A minibinder against the Nocardia RNA polymerase beta subunit

The starting design is a 70-residue minibinder that lays three strands and their neighbouring loops against a sequence from the beta subunit of Nocardia DNA-directed RNA polymerase, possibly a single domain of it. All structures here are models, and every effect on binding is computed rather than measured.

Target sequence: MAMVDDTLGAITMPAELAARVRLHMQRQGIRLGPIISHPRSSRWTWLVRPDIPDDVATFARLFRAQIAVARPGGEIALPSPVRRHRGFRCWSQAPADGYRPSGMVVLTAVDACGGLSRRHRC

Starting binder: MTIEEFKKKSAKELLELAGKEPEGDLMHIPFPFEDKEKGVEVYANLLLIESDDDPDVYSVNINNHFEKPV

Predicted structure:
Amino acid sequence: MAMVDDTLGAITMPAELAARVRLHMQRQGIRLGPIISHPRSSRWTWLVRPDIPDDVATFARLFRAQIAVARPGGEIALPSPVRRHRGFRCWSQAPADGYRPSGMVVLTAVDACGGLSRRHRC
Amino acid sequence: MTIEEFKKKSAKELLELAGKEPEGDLMHIPFPFEDKEKGVEVYANLLLIESDDDPDVYSVNINNHFEKPV
């Protein structure tokens, strides 16, 4: 259980999109940082540095794309080896040294994968 | 309901308003409503996260919302 603050934020997105974003970031040589899997909910949560601007256009795109950004004062539930099993949250990318990518870097990768602008092909 | 009132509601209250039952370790619920005092429609993403310690307890994150004038 961690609190969102000036140094720790979270971006939650559909798992299928998140897998594409991971590959894109790896191909670009961008460190992933910690990623949490929520298997029963089909979601991944990226732990990030919180730098996403609080503007209407950005948040409208996030809303339409089913991407949630945790705000200061919220909680991030981290995986625990002690408590739950059977589809409970686990690390898809384990933390190594406190590194977390910029939230904007992650969202740029989402956009490059079509997560924000390629809802339809017509 | 006002945005201030919305931000103070518990996970149980929000689930009741959304017509949802708790399930999984994380719930992502689109939650639009109107704040008549400010004259805006609010588009919020609710992120409800199950506690490690108590499966009946959810924390509430009112994530990425935006306001659109009515």

At one end of the interface, binder F66 rests against the helical target residues V56, F59, A60 and F63, with binder P30, Y43 and N45 also gathered around F63. In the middle, binder L47 and I49 meet target A68 and A77, while the third strand hydrogen-bonds to the target backbone. At the other end, binder D25 and L26 lie against target H38, and the binder's D25, D52 and D53 pair with target arginines. This design is our initial reference.

1. D25A removes the carboxylate from a binder loop residue that hydrogen-bonds to target H38, leans on F88, and holds R89 through both a salt bridge and a hydrogen bond to its backbone. The mutant is a poorer predicted binder, and D25 stays. The model can no longer place the binder reliably, which suggests that this polar network, beyond the means of a methyl group, helps anchor the complex.

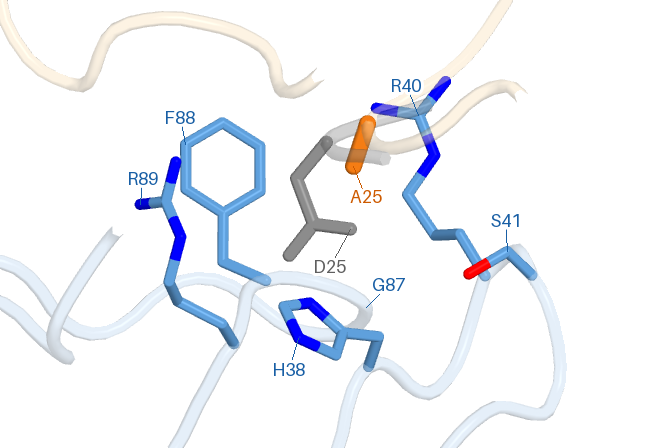
Binder D25A beside target H38, F88 and R89, with the old side chain in gray, the new one in orange and target residues in blue. In every panel, a dashed line is a polar contact in that particular model; some don't hold up in repeat predictions, and the text doesn't count them.

2. P55A replaces a binder loop proline that rests against target R84. Predicted binding is essentially unchanged, and the mutation is not kept. The alanine finds no lasting partner, while binder N45 gains a hydrogen bond to the backbone of target I67. Neither the ring's rigidity nor its contact seems to matter much.

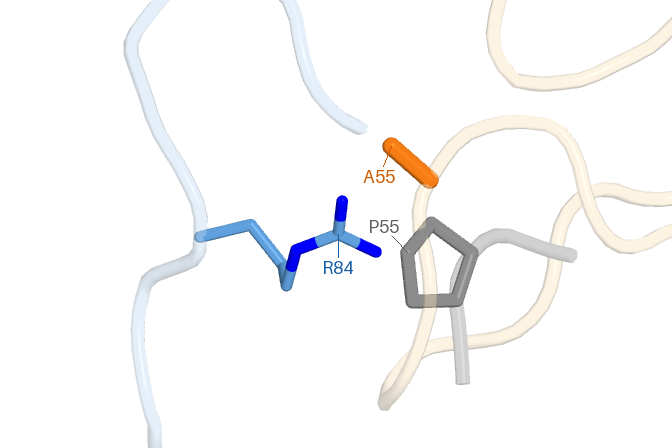
Binder P55A and target R84.

3. S59Y puts an aromatic ring on the binder's third strand, where the serine only grazes target E75. This is neither a better nor a poorer predicted binder, so the reference stands. The tyrosine reaches target M1, but contact with a chain terminus, often a mobile region, may be worth little.

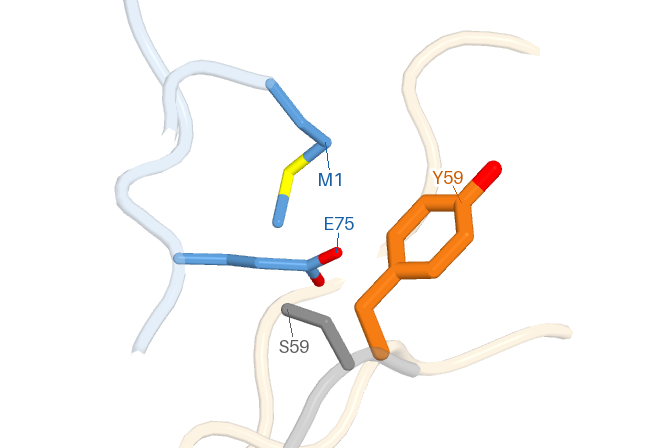
Binder S59Y with target M1 and E75.

4. D54N neutralizes a binder loop aspartate lying just within reach of target R84. The prediction stays about level, and the aspartate is retained. The asparagine has no consistent contact with the target, so any attraction between the original charges was probably marginal.

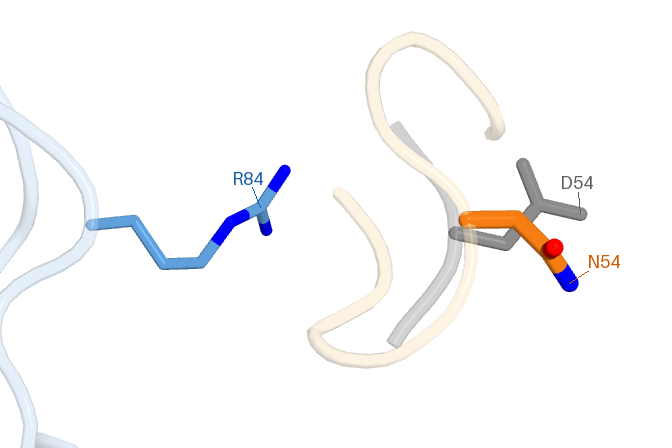
Binder D54N shown with target R84.

5. Y43F takes the hydroxyl off a tyrosine in the binder's second strand that lies against target F63. The result is a comparable predicted binder and is not carried forward. The ring still meets F63, and binder N45 picks up the hydrogen bond to the target I67 backbone. The hydroxyl appears dispensable for this aromatic contact.

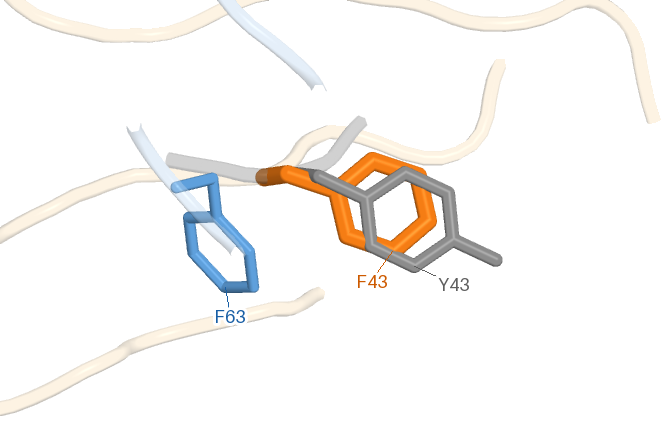
Binder Y43F next to target F63.

6. S59T adds a methyl group to the binder serine that skims target E75. Predicted binding hardly moves, and serine remains. Threonine generally suits a strand, but its contact with E75 is just as slight. Taken with the tyrosine, this suggests a tolerant position at the rim of the interface.

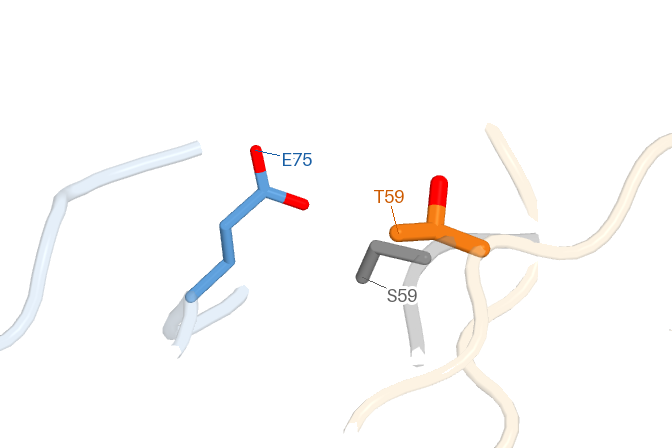
Binder S59T next to target E75.

7. H28W enlarges a ring on the binder's first strand that sits against target Q66. A poorer predicted binder results, and the histidine is kept. With no dependable arrangement of the complex, there are no new contacts to read. The indole may simply be too large for the space between this strand and the target loop.

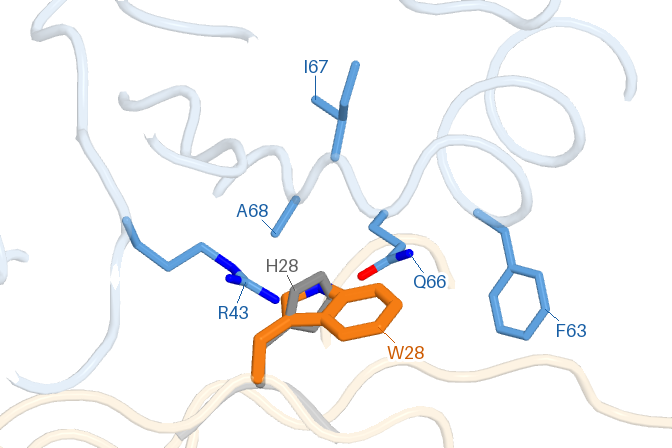
Binder H28W among target R43, Q66, I67 and A68.

8. L26K introduces a positive charge on the binder's first strand, where leucine lies against target H38 and R43 and hydrogen-bonds through its backbone to S41. The mutant is a poorer predicted binder and is set aside. Its position on the target becomes uncertain. Plausibly, lysine gives up the compact nonpolar shape of leucine while bringing a like charge close to target R43.

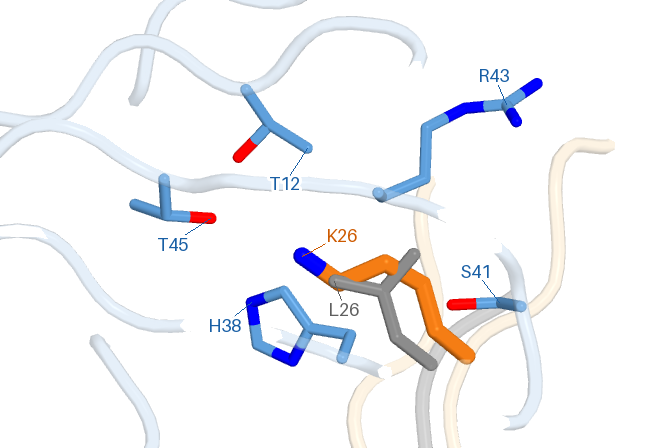
Binder L26K with target H38, S41 and R43.

9. D52E lengthens the binder loop aspartate that forms a salt bridge with target R89. As a predicted binder it is on a par with the reference, which stays. The salt bridge disappears, and the residue's backbone hydrogen-bonds to target R83 instead. This loop seems able to trade one polar contact for another at little cost.

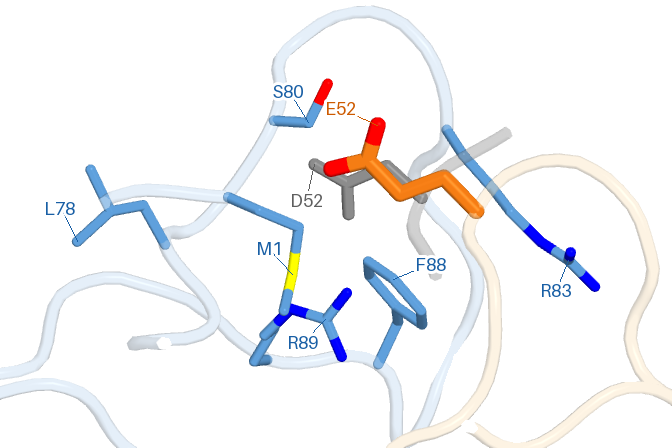
Binder D52E with target R83, F88 and R89.

10. L26F places an aromatic ring where the binder leucine meets target H38 and R43. This makes a poorer predicted binder, so leucine is retained. Again the model settles on no trustworthy placement. Since lysine and phenylalanine both do worse, charge cannot be the whole explanation, and the site probably selects for the size and branched shape of leucine.

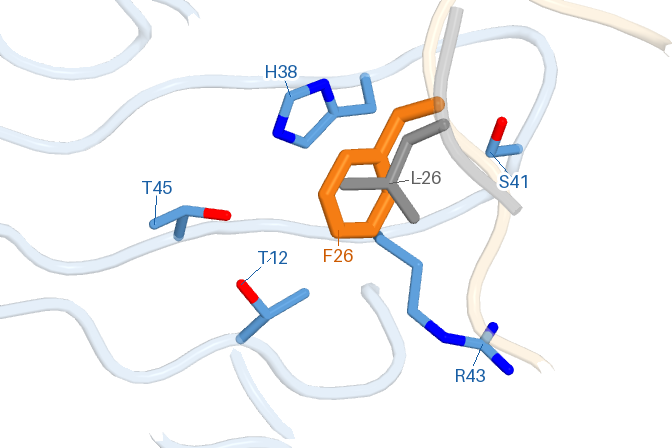
Binder L26F with target H38, S41 and R43.

11. P30R exchanges a proline in the binder's first strand, in contact with target F63, for a long, charged side chain. The mutant is a far better predicted binder and becomes the reference. The arginine lies along target F63 and Q66 and hydrogen-bonds to the backbone of F63 and R64. Nearby, binder H28 gains contact with target A68, and binder N45 leaves target F63 and bonds to the I67 backbone. Carbonyls at the end of a helix are good partners for a guanidinium group, which likely explains much of the gain, though relieving a strand of proline may also help. The N45 bond is unlikely to be the cause, since it also appears in neutral mutants.

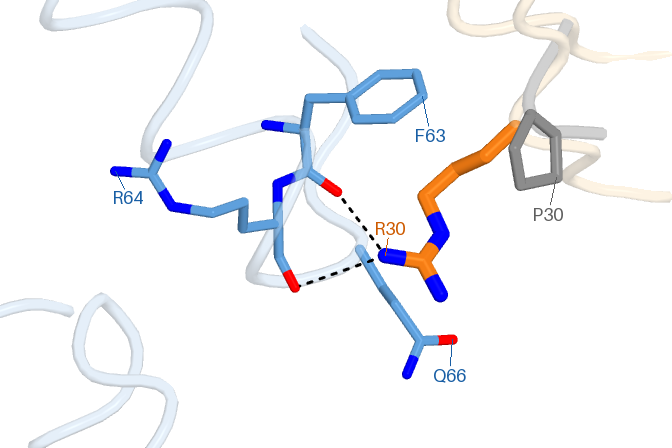
Binder P30R with target F63, R64 and Q66.

12. L47E, made with R30 now in place, puts a carboxylate on the binder's second strand where leucine covers target A68. It is a much poorer predicted binder and is dropped. The glutamate only brushes target T12 and A68. Binder H28 and N45 also lose touch with A68, and binder L26 with target R43, although binder N61 gains contact with target G74. The likely problem is a charge without a partner in a nonpolar spot, which loosens the middle of the interface.

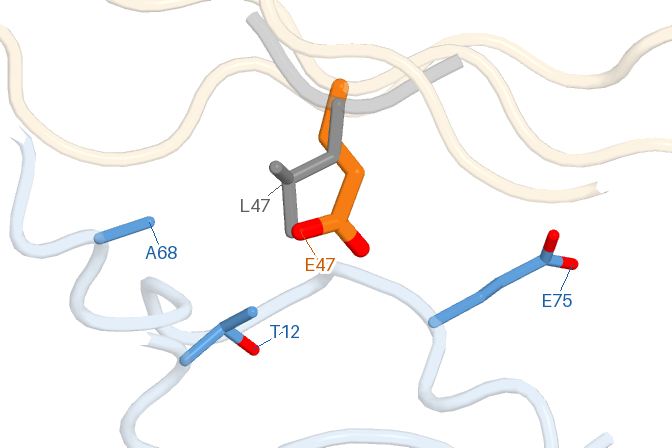
Binder L47E with target T12, A68 and E75.

13. D25S, R30L, D52T and N63G are made together. In the reference, both binder aspartates form salt bridges with target R89, binder R30 holds the end of the target helix, and binder N63 lies along target A68 to A70, bonding to the A70 backbone. The combination is a far poorer predicted binder, and none of it is kept. Binder S25 still hydrogen-bonds to target H38, and T52 bonds to target R89, but both salt bridges are gone. Binder L30 touches target F63 and Q66 without the backbone hydrogen bonds, and G63 scarcely reaches the target. The earlier single mutants make positions 25 and 30 reasonable suspects, but the loss cannot be apportioned.

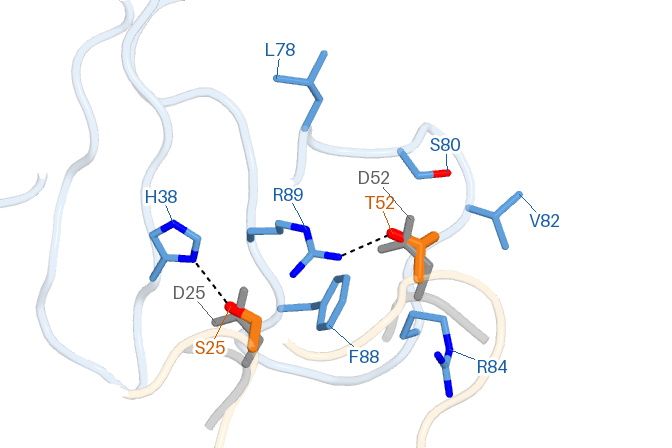
Binder D25S and D52T with target H38, R84, F88 and R89.

14. N45Q, E50Q, D53E and N63A also come as a set. On the binder's second strand, N45 touches target A68 and bonds to the I67 backbone, while E50 uses its own backbone to bond to target R89. Binder D53, in the loop, has no regular partner in this reference, and N63, on the third strand, bonds to the target A70 backbone. The mutant is a better predicted binder, and all four mutations pass into the new reference. Binder Q45 keeps the asparagine's contacts and also reaches target F63, while Q50 and E53 behave like their predecessors. Binder A63 retains only the contact with target A68. Elsewhere, binder H28 now touches and hydrogen-bonds to target R43, and binder I49 meets target E75. The changes at 45 and 63 may let the strands settle more snugly, but neither is tested alone.

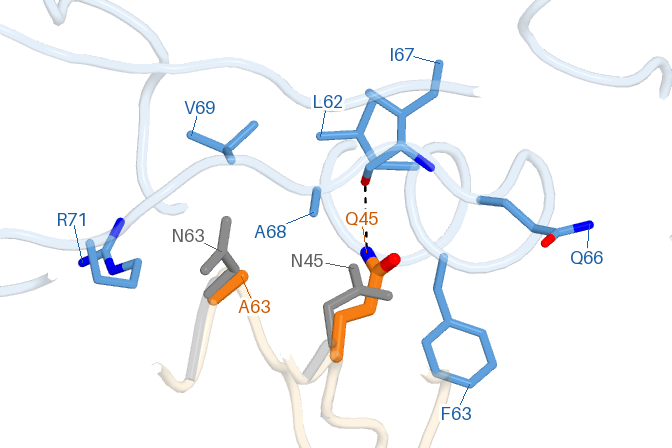
Binder N45Q and N63A with target F63, I67, A68 and V69.

15. E53D restores the original aspartate at a binder loop position where glutamate has no persistent target contact. The two are about equal as predicted binders, so E53 stays. The aspartate makes only glancing contact with target R83. This implies that D53E contributes little to the preceding gain, which would then lie among the other three mutations.

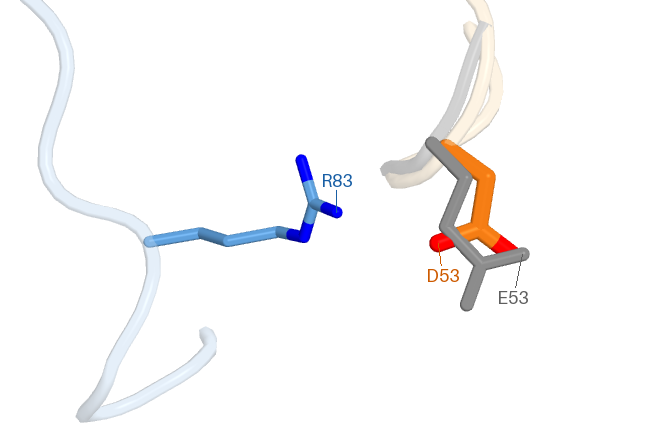
Binder E53D and target R83.

16. D25N, L26F, N64D and F66P alter both ends of the interface. Binder D25 engages target H38, F88 and R89, and binder L26 lies against target H38 and R43. On the binder's third strand, N64 touches target F59 and hydrogen-bonds to the V69 backbone, while F66 covers the nonpolar face of the target helix. What emerges is a much poorer predicted binder with no reliable docking geometry, and the reference is unchanged. L26F is already unfavorable alone. The others could add to the damage by removing a salt bridge, replacing a hydrogen-bond donor with a charge, and exchanging a broad aromatic surface for a strand-distorting proline.

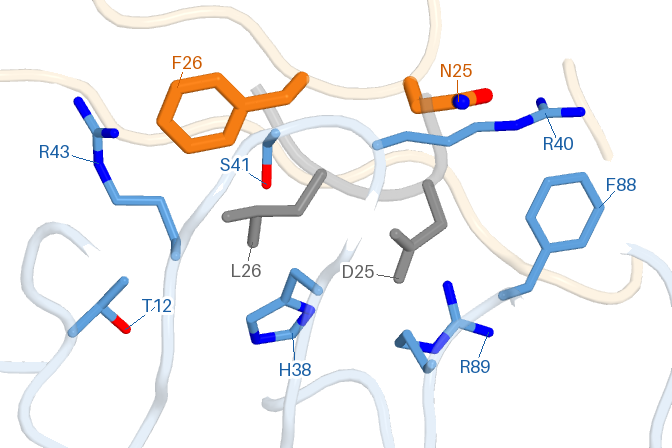
Binder D25N and L26F with target H38, R43, F88 and R89.

17. R30H, L47R, N64D and F66L involve all three binder strands. R30 bonds to the backbone of target F63 and R64, L47 sits against target T12 and A68, N64 engages target F59 and V69, and F66 lies on the target helix. This mutant is a far poorer predicted binder and is not adopted. The model cannot seat it with any certainty, so no contacts are available to explain the loss. A charge at binder position 47 is suspect, given the glutamate result, and histidine probably lacks the reach of arginine at 30. N64D and F66L are never isolated, so their shares are unknown.

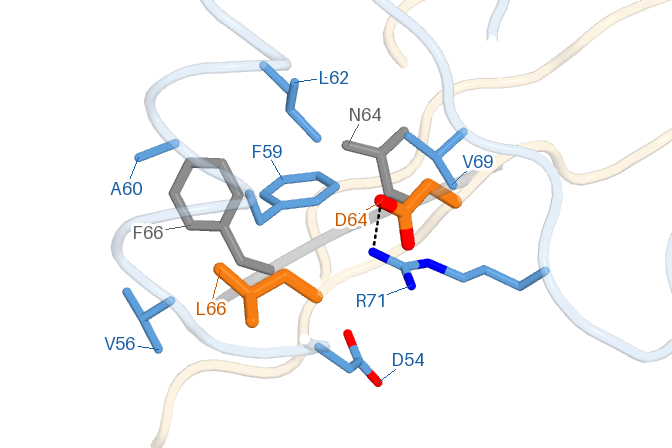
Binder N64D and F66L with target V56, F59, A60 and V69.

The best design is mutant 14, which carries P30R, N45Q, E50Q, D53E and N63A. It is a far better predicted binder than the starting design, and its interface is modelled with confidence.

Final binder: MTIEEFKKKSAKELLELAGKEPEGDLMHIRFPFEDKEKGVEVYAQLLLIQSDEDPDVYSVNIANHFEKPV

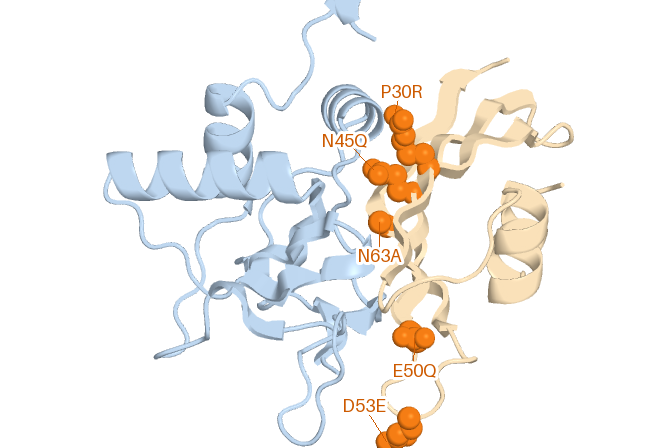
The whole final complex, with the target in pale blue, the binder in pale orange and the side chains that differ from the start as orange spheres.

Against this target, the predictions favor a nonpolar centre flanked by well-placed polar anchors. On one side, they favor an aspartate at binder position 25 to engage target H38 and R89, with leucine at 26 and a modestly sized ring, histidine, at 28. In the centre, they favor a hydrophobic side chain such as leucine at binder 47, over target A68. On the other side, they favor arginine at binder 30, long enough to lie along target F63 and donate hydrogen bonds to the end of the helix. Glutamine at binder 45 and 50 and alanine at 63 are supported only as a group. Binder N64 and F66 look worth preserving for their backbone bonding and aromatic packing, respectively, although the evidence comes only from modelled contacts and combined mutations.

The changes to avoid, by these predictions, are stripping the carboxylate from binder 25, placing lysine or an aromatic ring at 26, enlarging 28 to tryptophan, giving up the arginine at 30 and putting a charge at 47. The substitutions tried singly in the binder loop from 52 to 55, at position 59 and at the Y43 hydroxyl make little difference to computed binding.